Reshaping a nanobody against a bacterial sulfonate transporter subunit

Our target is the ATP-binding protein of a bacterial aliphatic sulfonate ABC transporter: MSFSTYTETTTPVKESAASSARTALSSSKGGTHLHLKGVVKKFGELEVLKGIDLEIEKGQFIAIVGRSGCGKSTLLRLIAGLDRHNAGTLSADGHADLASTDIRLMFQDDRLLPWKSVIDNIGLGLKGDWKPRALRVLEEVGLSDKADVWPAKLSGGQRQRVALARALIHQPQLLLLDEPLGALDALTRIEMQRLIERLWQQHGFTVLLVTHDVQEAVQLADRVIVLEQGQIGMDKAVDLARPREQASADVSAIEGKVLKRVLGQ

Our starting binder is a nanobody of 119 residues: EVQLVESGGGLVKPGGSLRLSCAASGFAISEYFTFWFRQAPGKEREFVSAIEDDGSIHYADSVKGRFTISRDNAKNSLYLQMNSLRAEDTAVYYCVTFFSSRVFYRYYWGQGTLVTVSS

The predicted pose of the binder on its target:
């Protein structure tokens, strides 16, 4: 998929360990504010995003749902800075250049280096005294006993926890999640959802979750955005206390409204 | 336009040797982690050997002592010399490059070259 990976493959950039260390030492930056106004994306004559207006507050957890082909991944890539919009404005904390925002994108596949241990994967590219931070993040994802283990010895859920730790050691302001739990069994998925929620609450970053799973979106997010053929069809606030109980009447009611919209009812 | 093109696969008897080549374009092979994976029929992809940007070399235990990875920076190419081949080495072998950016991590995969070890 050239458009899905194009920018990072044509202009690869090694992340400086010194830059990452200074960011980690100076302060926790919290979340970021995102503002999309009239954002359009085209591929030739095909208009995939048709004028997106969306404002996300610092520290919000946003889920985007919709049918395959609705533009979810395209929108995510624009926010990640991996592609450029054709019209409108897109800014993070008022800056149109997203390079000043600490953004980390996590995919369904873990992309761990197989010849490096868990701890060395988490600390990839970091210099100085990074191991105490890596061990702390590893503890946060529930893998304290796996620091010296190789990725091949881990379950899929454990590899995703390592990938999450590798993102979090950089203290991102914005965590982008592209179908992050899609390959996991139901029980492991629930455990990972609880983990992501806890980490978000502890660290205060802004989250944008792309998922096809309406139950996951309502379980995790402050707002669920239904994307329909390149346009926002619904922006639903999930005004429910945390932790949320699965299948509660209140949760199920919101799920029903969102699902009805996704299905076109 | 990152491209990785593998060659040198084929049919060989146990105990034989093959040399795989990977021609890289669109990037300088010396600046990134480059490595070999393999996938046997019905199995998950398995790490074989890597050479890091600083020249450090790593092997999976199953191939250590039999396989040798090397890199020719002038030809922008990666090689895998496979000696003392066994039936369990039968697989499609992939040349892979790992890219890191400030936002995410990415693998670039070649198309693969088939190695069959059979009596």
């Amino acid at each position: 998929m050239s458009f899905s990976t194009y920018t990072e493959t044509t202009t690869p950039v090694k992340e400086s360990a010194a830059s990452s260390a200074r960011t980690a030492l100076s302060s926790s930056k919290g979340g970021t504010h995102l503002h999309l106004k009239g954002v359009v994306k085209k591929f030739g004559e095909l208009e995939v995003l048709k004028g997106i207006d969306l404002e996300i507050e610092k520290g919000q957890f946003i889920a985007i749902v919709g049918r395959s082909g609705c533009g979810k991944s395209t929108l995510l890539r624009l926010i990640a800075g991996l592609d450029r919009h054709n019209a409108g404005t897109l800014s993070a904390d008022g800056h149109a250049d997203l390079a000043s925002t600490d953004i980390r994108l996590m995919f369904q596949d873990d992309r761990l280096l197989p010849w490096k241990s868990v701890i060395d994967n988490i600390g990839l590219g970091l210099k100085g005294d990074w191991k105490p931070r890596a061990l702390r993040v590893l503890e946060e994802v529930g893998l304290s006993d796996k620091a010296d283990v190789w990725p091949a010895k881990l379950s899929g859920g454990q590899r995703q926890r390592v990938a999450l730790a590798r993102a979090l050691i950089h203290q991102p302001q914005l965590l982008l999640l592209d179908e992050p739990l899609g390959a996991l069994d139901a029980l492991t998925r629930i455990e990972m959802q609880r983990l992501i929620e806890r980490l978000w609450q502890q660290h205060g970053f802004t989250v944008l979750l792309v998922t096809h799973d309406v139950q996951e979106a309502v379980q995790l997010a402050d707002r669920v955005i239904v994307l329909e053929q390149g346009q926002i069809g619904m922006d639903k606030a999930v005004d429910l206390a945390r932790p949320r109980e699965q299948a509660s009447a209140d949760v199920s009611a919101i799920e029903g409204k969102v699902l009805k919209r996704v299905l076109g009812q | 336009e990152v491209q990785l093109v593998e060659s040198g696969g084929g049919l060989v008897k146990p105990g034989g040797s093959l040399r795989l080549s990977c021609a890289a374009s669109g990037f300088a092979i010396s600046e990134y982690f480059t490595f070999w994976f393999r996938q046997a029929p019905g199995k998950e992809r398995e790490f074989v050997s890597a050479i890091e940007d600083d020249g450090s070399i790593h092997y999976a235990d199953s191939v250590k002592g039999r396989f040798t990875i090397s890199r020719d920076n002038a030809k922008n190419s990666l090689y895998l010399q496979m000696n003392s081949l066994r039936a369990e080495d039968t697989a499609v072998y992939y040349c892979v490059t790992f890219f890191s950016s400030r936002v995410f991590y990415r693998y670039y995969w070649g198309q693969g070259t088939l190695v069959t070890v059979s009596s």

Numbering runs sequentially along each chain, with no antibody scheme. Every structure and effect I describe comes from computer prediction, and none has been measured.

The site has two parts. One centers on a target loop carrying Leu113, Pro114, Trp115 and Lys116, with Leu124 nearby. Around it the binder gathers Phe33, Phe35, Phe37, Phe47, Ala50, Glu52, His58 and Phe98. The other includes a target strand, Ile103 to Leu105, and the target's Leu82, Phe107, Arg111 and Arg166. Here the binder's CDR3 loop pairs with the strand, backbone to backbone, and spreads its side chains over the surrounding surface.

We begin with F33I and E52Y, and modeling suggests that the binder loses a great deal of affinity. Binder Phe33 lies against the target's Leu113, Trp115, Lys116 and Leu124, while Glu52 hydrogen-bonds to Trp115 and forms a salt bridge with Lys116. The variant cannot be placed reliably, so its contacts are unknown. Losing either the ring or the charge could be responsible. The starting design remains the current lead.

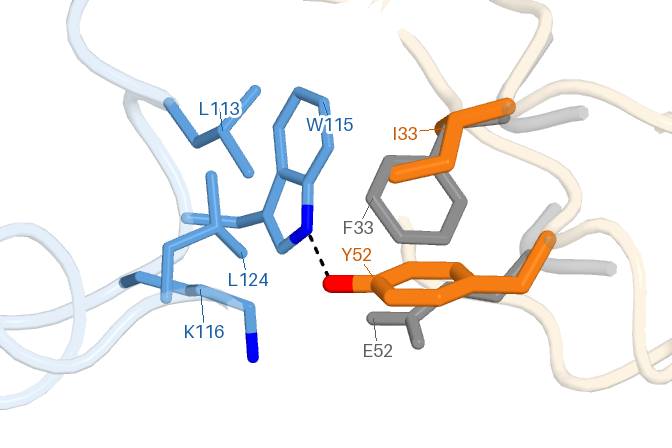
F33I and E52Y beside target Leu113, Trp115, Lys116 and Leu124, with old side chains gray, new ones orange and target residues blue. Here and below, any dashes link polar atoms that lie close in one sampled model; a bond that most other predictions lack is treated as absent in the text.

Due to our next edit, R106L, the predicted interaction is reinforced. Binder Arg106 only grazes target Arg111, another positive charge. Leucine brushes that arginine along with target Leu82 and Phe107, and as the binder shifts, its Val103 settles against target Ala80 and Ile103. Plausibly, this oily patch with a positive neighbor prefers a neutral, nonpolar side chain. This becomes the current lead.

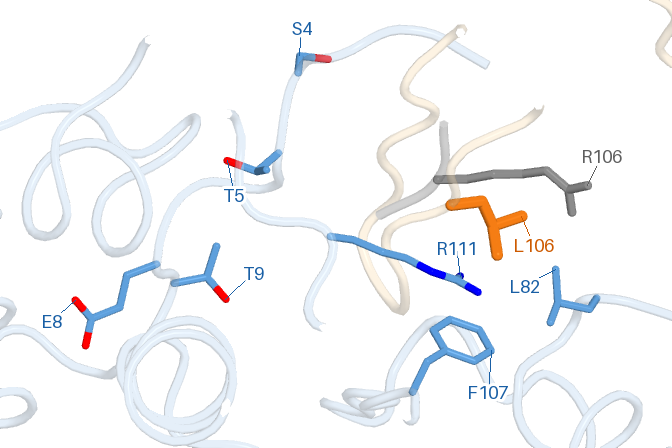
R106L among target residues including Leu82, Phe107 and Arg111.

The binder is now modified through F98L and V103T, and its predicted affinity falls sharply. Binder Phe98 spans target Leu113 and Leu124, whereas leucine reaches only Leu113. Binder Thr103 keeps valine's contacts and adds a hydrogen bond to the backbone of target Ala80. The pose moves and picks up contacts elsewhere, so the lost reach is a natural suspect, though this round cannot separate the edits. Neither is kept.

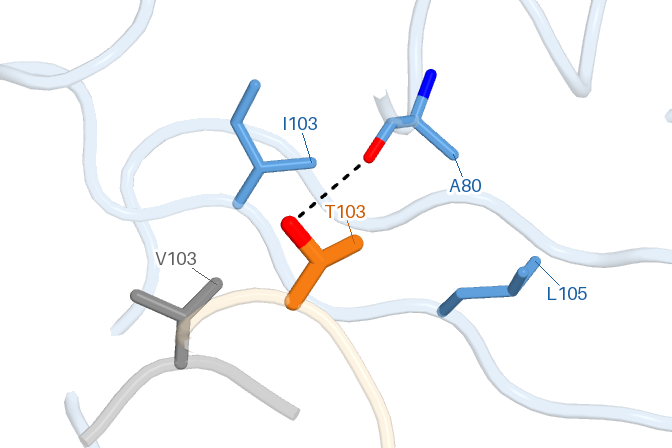
V103T with target Ala80, Ile103 and Leu105, the old binder overlaid on the new pose.

Next we look at D53E with Y107H, and the predicted call is reduced binding. Binder position 53 has no lasting contact with either side chain. Binder Tyr107 leans on target Arg111 and hydrogen-bonds to the backbone of target Leu112. The shorter histidine, in a shifted pose, keeps only the Arg111 contact, which may explain the decline. We set both edits aside.

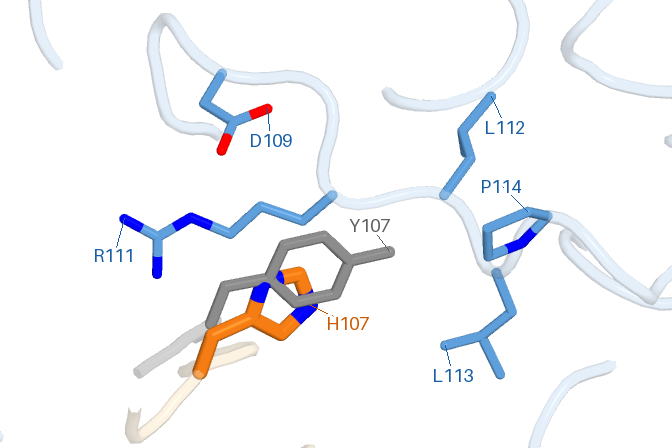
Y107H near target Asp109, Arg111, Leu112, Leu113 and Pro114.

For the E52I and R102M variant, engagement with the target likely fades badly. Isoleucine cannot supply binder Glu52's bonds to target Trp115 and Lys116. Binder Arg102 holds target Arg104 through its own backbone, which methionine could in principle also do. That points toward position 52, but no dependable pose emerges to check the idea. The current lead stands.

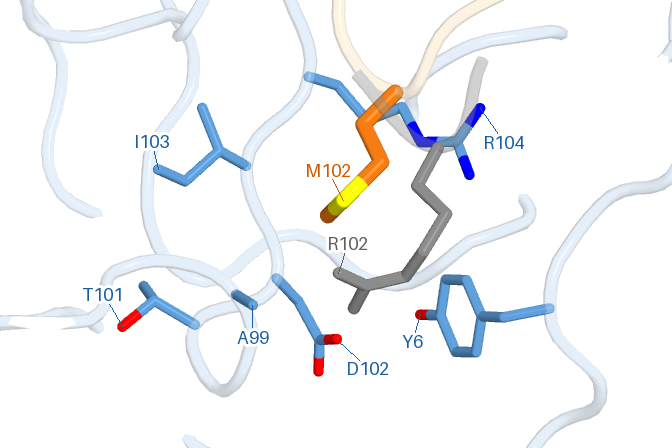
R102M overlaid on the earlier pose, near target residues including Ala99, Thr101 and Arg104.

With A50Y, the binder is expected to bind far less tightly. Binder Ala50 sits directly against target Trp115. Tyrosine still touches that ring, but the pose shifts and binder Glu52 loses its hydrogen bond to it. The likely reading is that there is little room here, and new bonds from binder Arg102 to the target backbone do not compensate. We keep alanine.

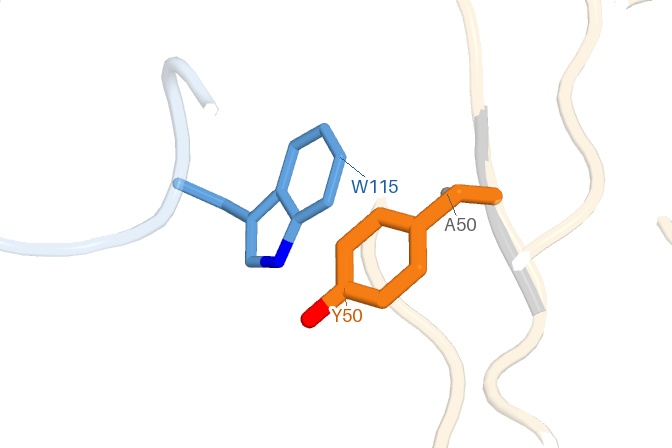
A50Y beside target Trp115, the old binder overlaid on the new pose.

Now take F98L alone: modeling suggests a large loss of affinity. Again leucine holds target Leu113 but lets go of Leu124, and the binder moves, its Arg102 gaining bonds to the target backbone. This edit is therefore sufficient to account for a drop like the one in round three. Being hydrophobic seems insufficient without phenylalanine's reach and flat face, and Phe98 stays.

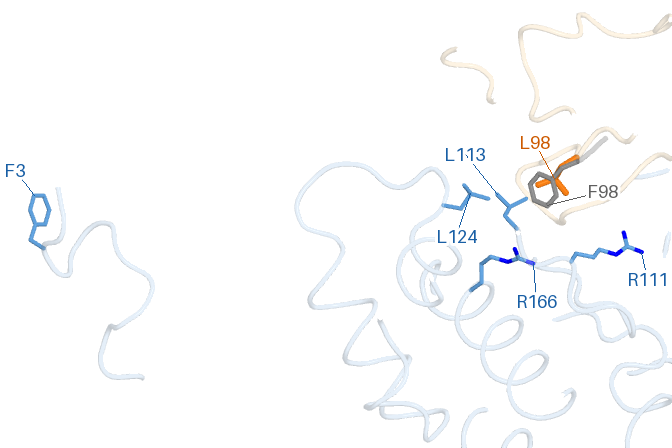
F98L with target Phe3, Arg111, Leu113, Leu124 and Arg166.

Due to H58E, the modeled interaction is undermined. Both histidine and glutamate rest against target Trp115, so the contacts alone do not explain it. Perhaps a ring is a better neighbor for tryptophan than a carboxylate, which prefers to stay in water. The current lead keeps His58.

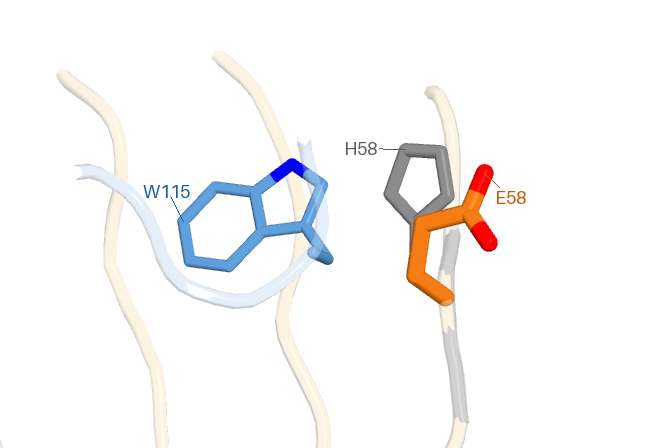
H58E beside target Trp115, the old binder overlaid on the new pose.

Through F98Y and Y105W we enlarge two aromatic side chains, and computed affinity falls steeply. Binder Tyr98 still meets both target leucines and adds a hydrogen bond to target Arg166. Binder Trp105 stays on Arg166 and spreads onto target Arg104, Ala167 and His170, but gives up tyrosine's contact with Leu124 and the hydrogen bonds to Arg104 and Arg111. The two larger rings may crowd each other. Neither goes forward.

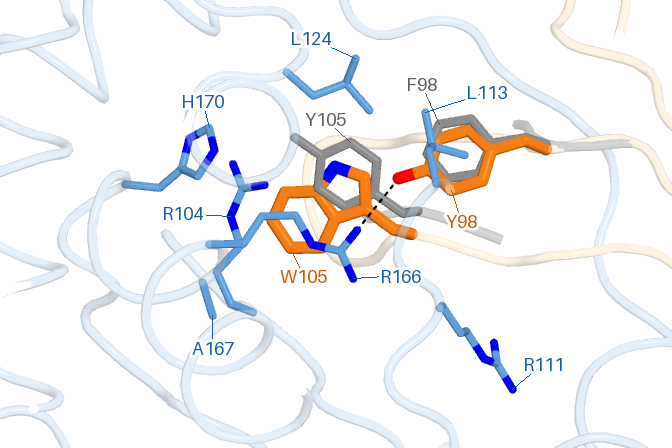
F98Y and Y105W near target residues including Leu124, Arg166 and His170, the old binder overlaid on the new pose.

We turn to D53L with F98E, where the prediction is greatly reduced binding. Binder position 53 again makes no steady contact. Glu98 touches target Leu113 but loses Leu124 as the pose shifts, and placing a charge beside these leucines is probably costly as well. The current lead is unchanged.

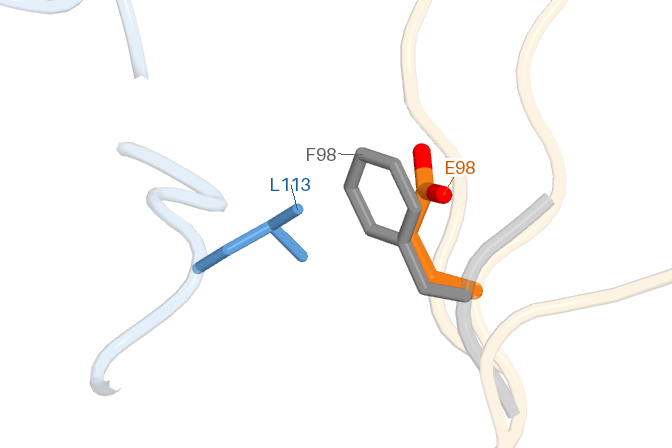
F98E beside target Leu113, the old binder overlaid on the new pose.

In the S101T and F104A variant, engagement with the target likely intensifies. Binder position 101 makes only glancing contacts before and after. Binder Ala104 still meets target Leu105 and Phe107, and while it gives up Leu82, binder Leu106 closes in on that residue. Binder Leu106 and Tyr108 also reach target Glu8, though Phe37 leaves target Pro114. Removing the bulky ring may let CDR3 seat better, but neither edit is tested alone. Both join R106L in the current lead.

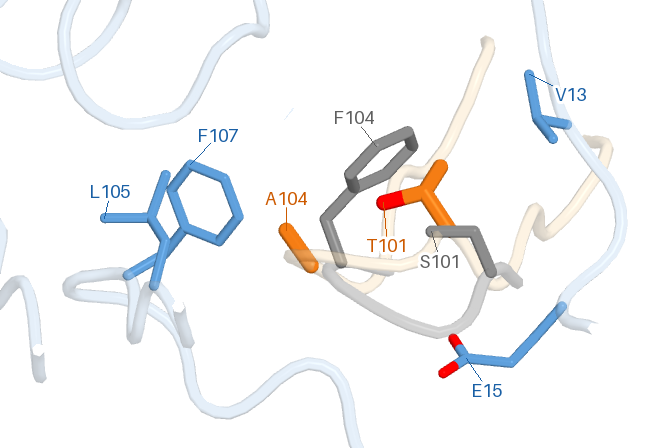
S101T and F104A with target Val13, Glu15, Leu105 and Phe107, the old binder overlaid on the new pose.

With V103T and Y107Q, the binder is expected to bind more tightly. Threonine is shaped like valine, so it preserves the fit against target Ala80 and Ile103 and the backbone pairing with Leu105, while its hydroxyl bonds to the backbone of Ala80. Binder Gln107 lies along target Arg111, as tyrosine does. The pose adjusts, restoring binder Phe37 to target Pro114 but costing some contacts, including a salt bridge between binder Asp53 and target Lys14. The added hydrogen bond may help, though the credit belongs to the pair. Both enter the current lead.

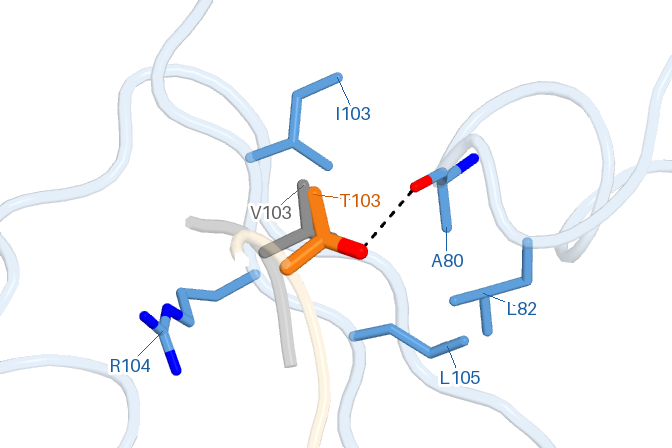
V103T with target Ala80, Leu82, Ile103, Arg104 and Leu105.

Upon F98V and F99L, modeling suggests that the binder loses affinity. Binder Phe98 by now touches target Arg111, Leu113 and Leu124, and valine retains only Leu113. Binder position 99 has no stable partner either way, so the shortened reach at 98 is the likelier cause. We keep neither edit.

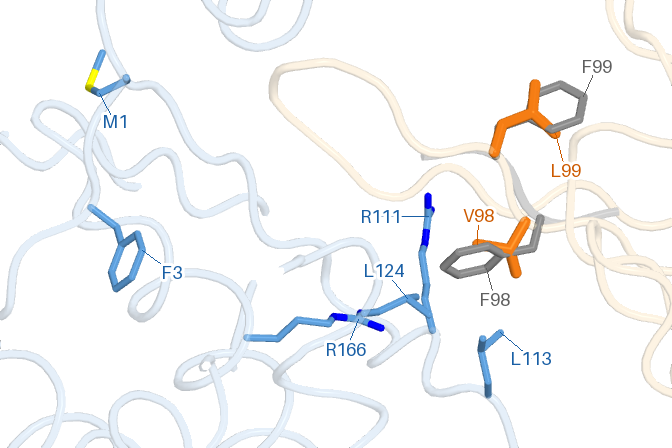
F98V and F99L near target residues including Arg111, Leu113 and Leu124.

Due to H58V and Y105W, the predicted interaction is weakened. This time binder Trp105 keeps tyrosine's contacts and adds target Gly125. Binder Val58 still touches target Trp115, but the pose moves and binder Phe33 slips off that ring. A looser enclosure of Trp115 is one possible cause, and extra bulk at binder position 105 is another. The current lead stands.

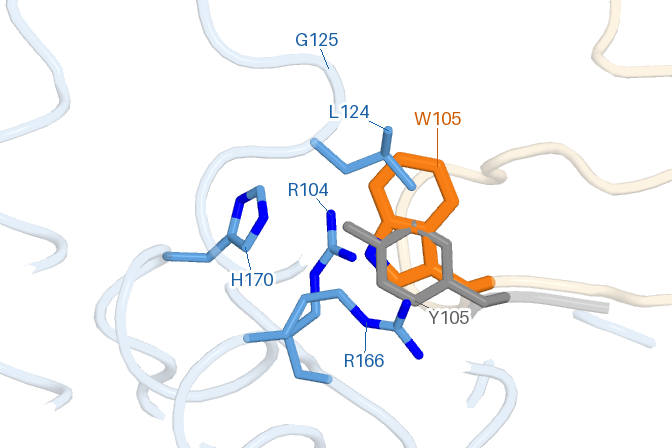
Y105W with target Arg104, Leu124, Gly125, Arg166 and His170.

Through A104F and L106R we restore two starting residues, and predicted affinity falls a long way. Binder Phe104 reaches the same target residues as alanine. Binder Arg106 abandons leucine's contacts with target Leu82 and Phe107 and lands near target Arg77, where like charges should repel. That agrees with round two, although the returning ring may contribute. The shifted pose gains contacts near the target's N-terminus, but they do not make up the loss, and both edits are dropped.

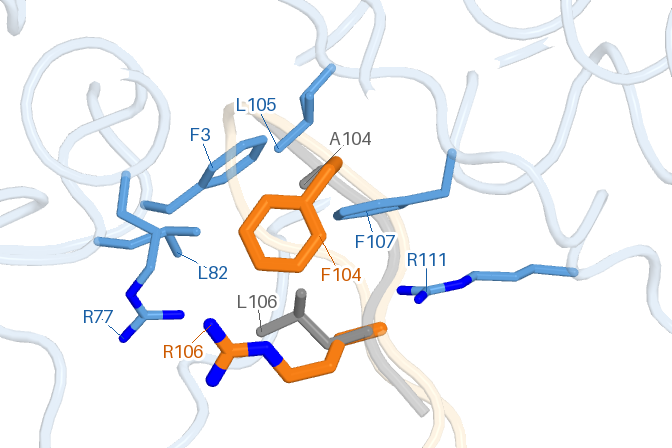
A104F and L106R near target residues including Arg77, Leu82, Leu105 and Phe107.

Consider F99W with Y105F, where the predicted call is essentially unchanged binding. Binder Phe105 keeps the backbone hydrogen bond to target Arg111 and the contacts with Leu124 and Arg166. The pose shifts, and binder Trp99, Phe27 and Tyr32 meet target Pro12. The tyrosine hydroxyl seems dispensable here, unless the two edits offset each other. The current lead stays as it is.

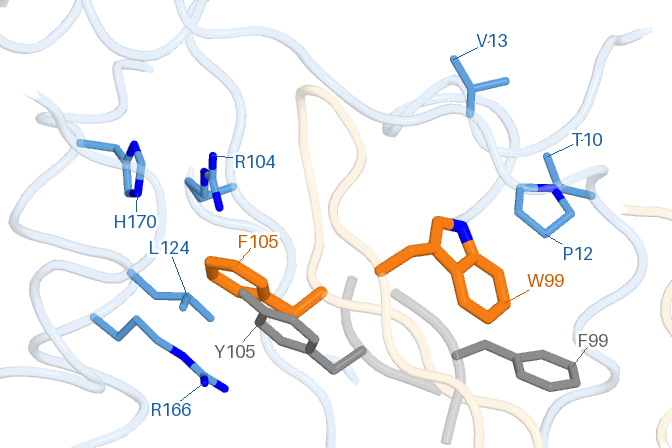
F99W and Y105F near target residues including Pro12, Leu124 and Arg166.

The best design is thus the one from round twelve, carrying S101T, V103T, F104A, L106 in place of arginine (R106L) and Y107Q, all in CDR3. It is predicted to bind far better than the start, with a confidently modeled interface. Here is its sequence: EVQLVESGGGLVKPGGSLRLSCAASGFAISEYFTFWFRQAPGKEREFVSAIEDDGSIHYADSVKGRFTISRDNAKNSLYLQMNSLRAEDTAVYYCVTFFSTRTAYLQYWGQGTLVTVSS

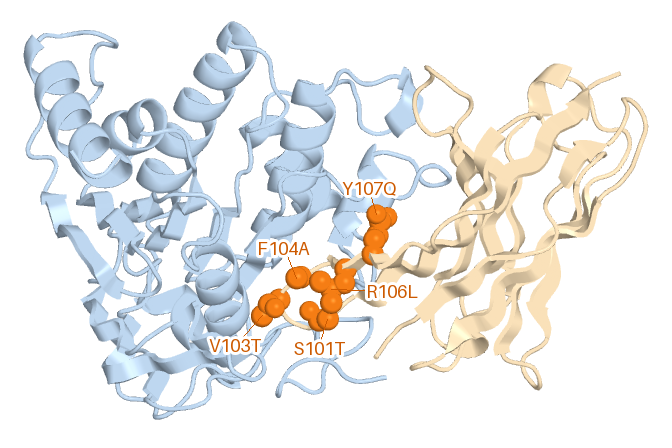
The final complex, with the target pale blue, the binder pale orange and side chains that differ from the start as orange spheres.

So what does this target want? Around its Pro114 and Trp115, the predictions favor the binder's original aromatic cradle of Phe33, Phe35, Phe37, Phe47 and His58, although positions 35, 37 and 47 are never varied. They favor a small Ala50, and apparently an acidic Glu52 to pair with target Trp115 and Lys116. They also favor phenylalanine at binder position 98, bridging target Leu113 and Leu124, since every variant that replaces it fares worse.

Along the target strand, the predictions favor a compact CDR3 that keeps its backbone hydrogen bonds. The clearest preference is for leucine over arginine at binder position 106, beside target Leu82 and Phe107. The binder's Thr101 with Ala104, and Thr103 with Gln107, are supported as pairs. Binder position 105 appears to suit tyrosine or phenylalanine, while both variants with tryptophan do worse.

In the binder, the predictions argue against bulk at 50, glutamate at 58, a shorter or charged side chain at 98, and a positive charge at 106 near the target's arginines. They also caution against trusting added contacts alone, because several variants gain them at the edges while losing their hold on the hydrophobic center.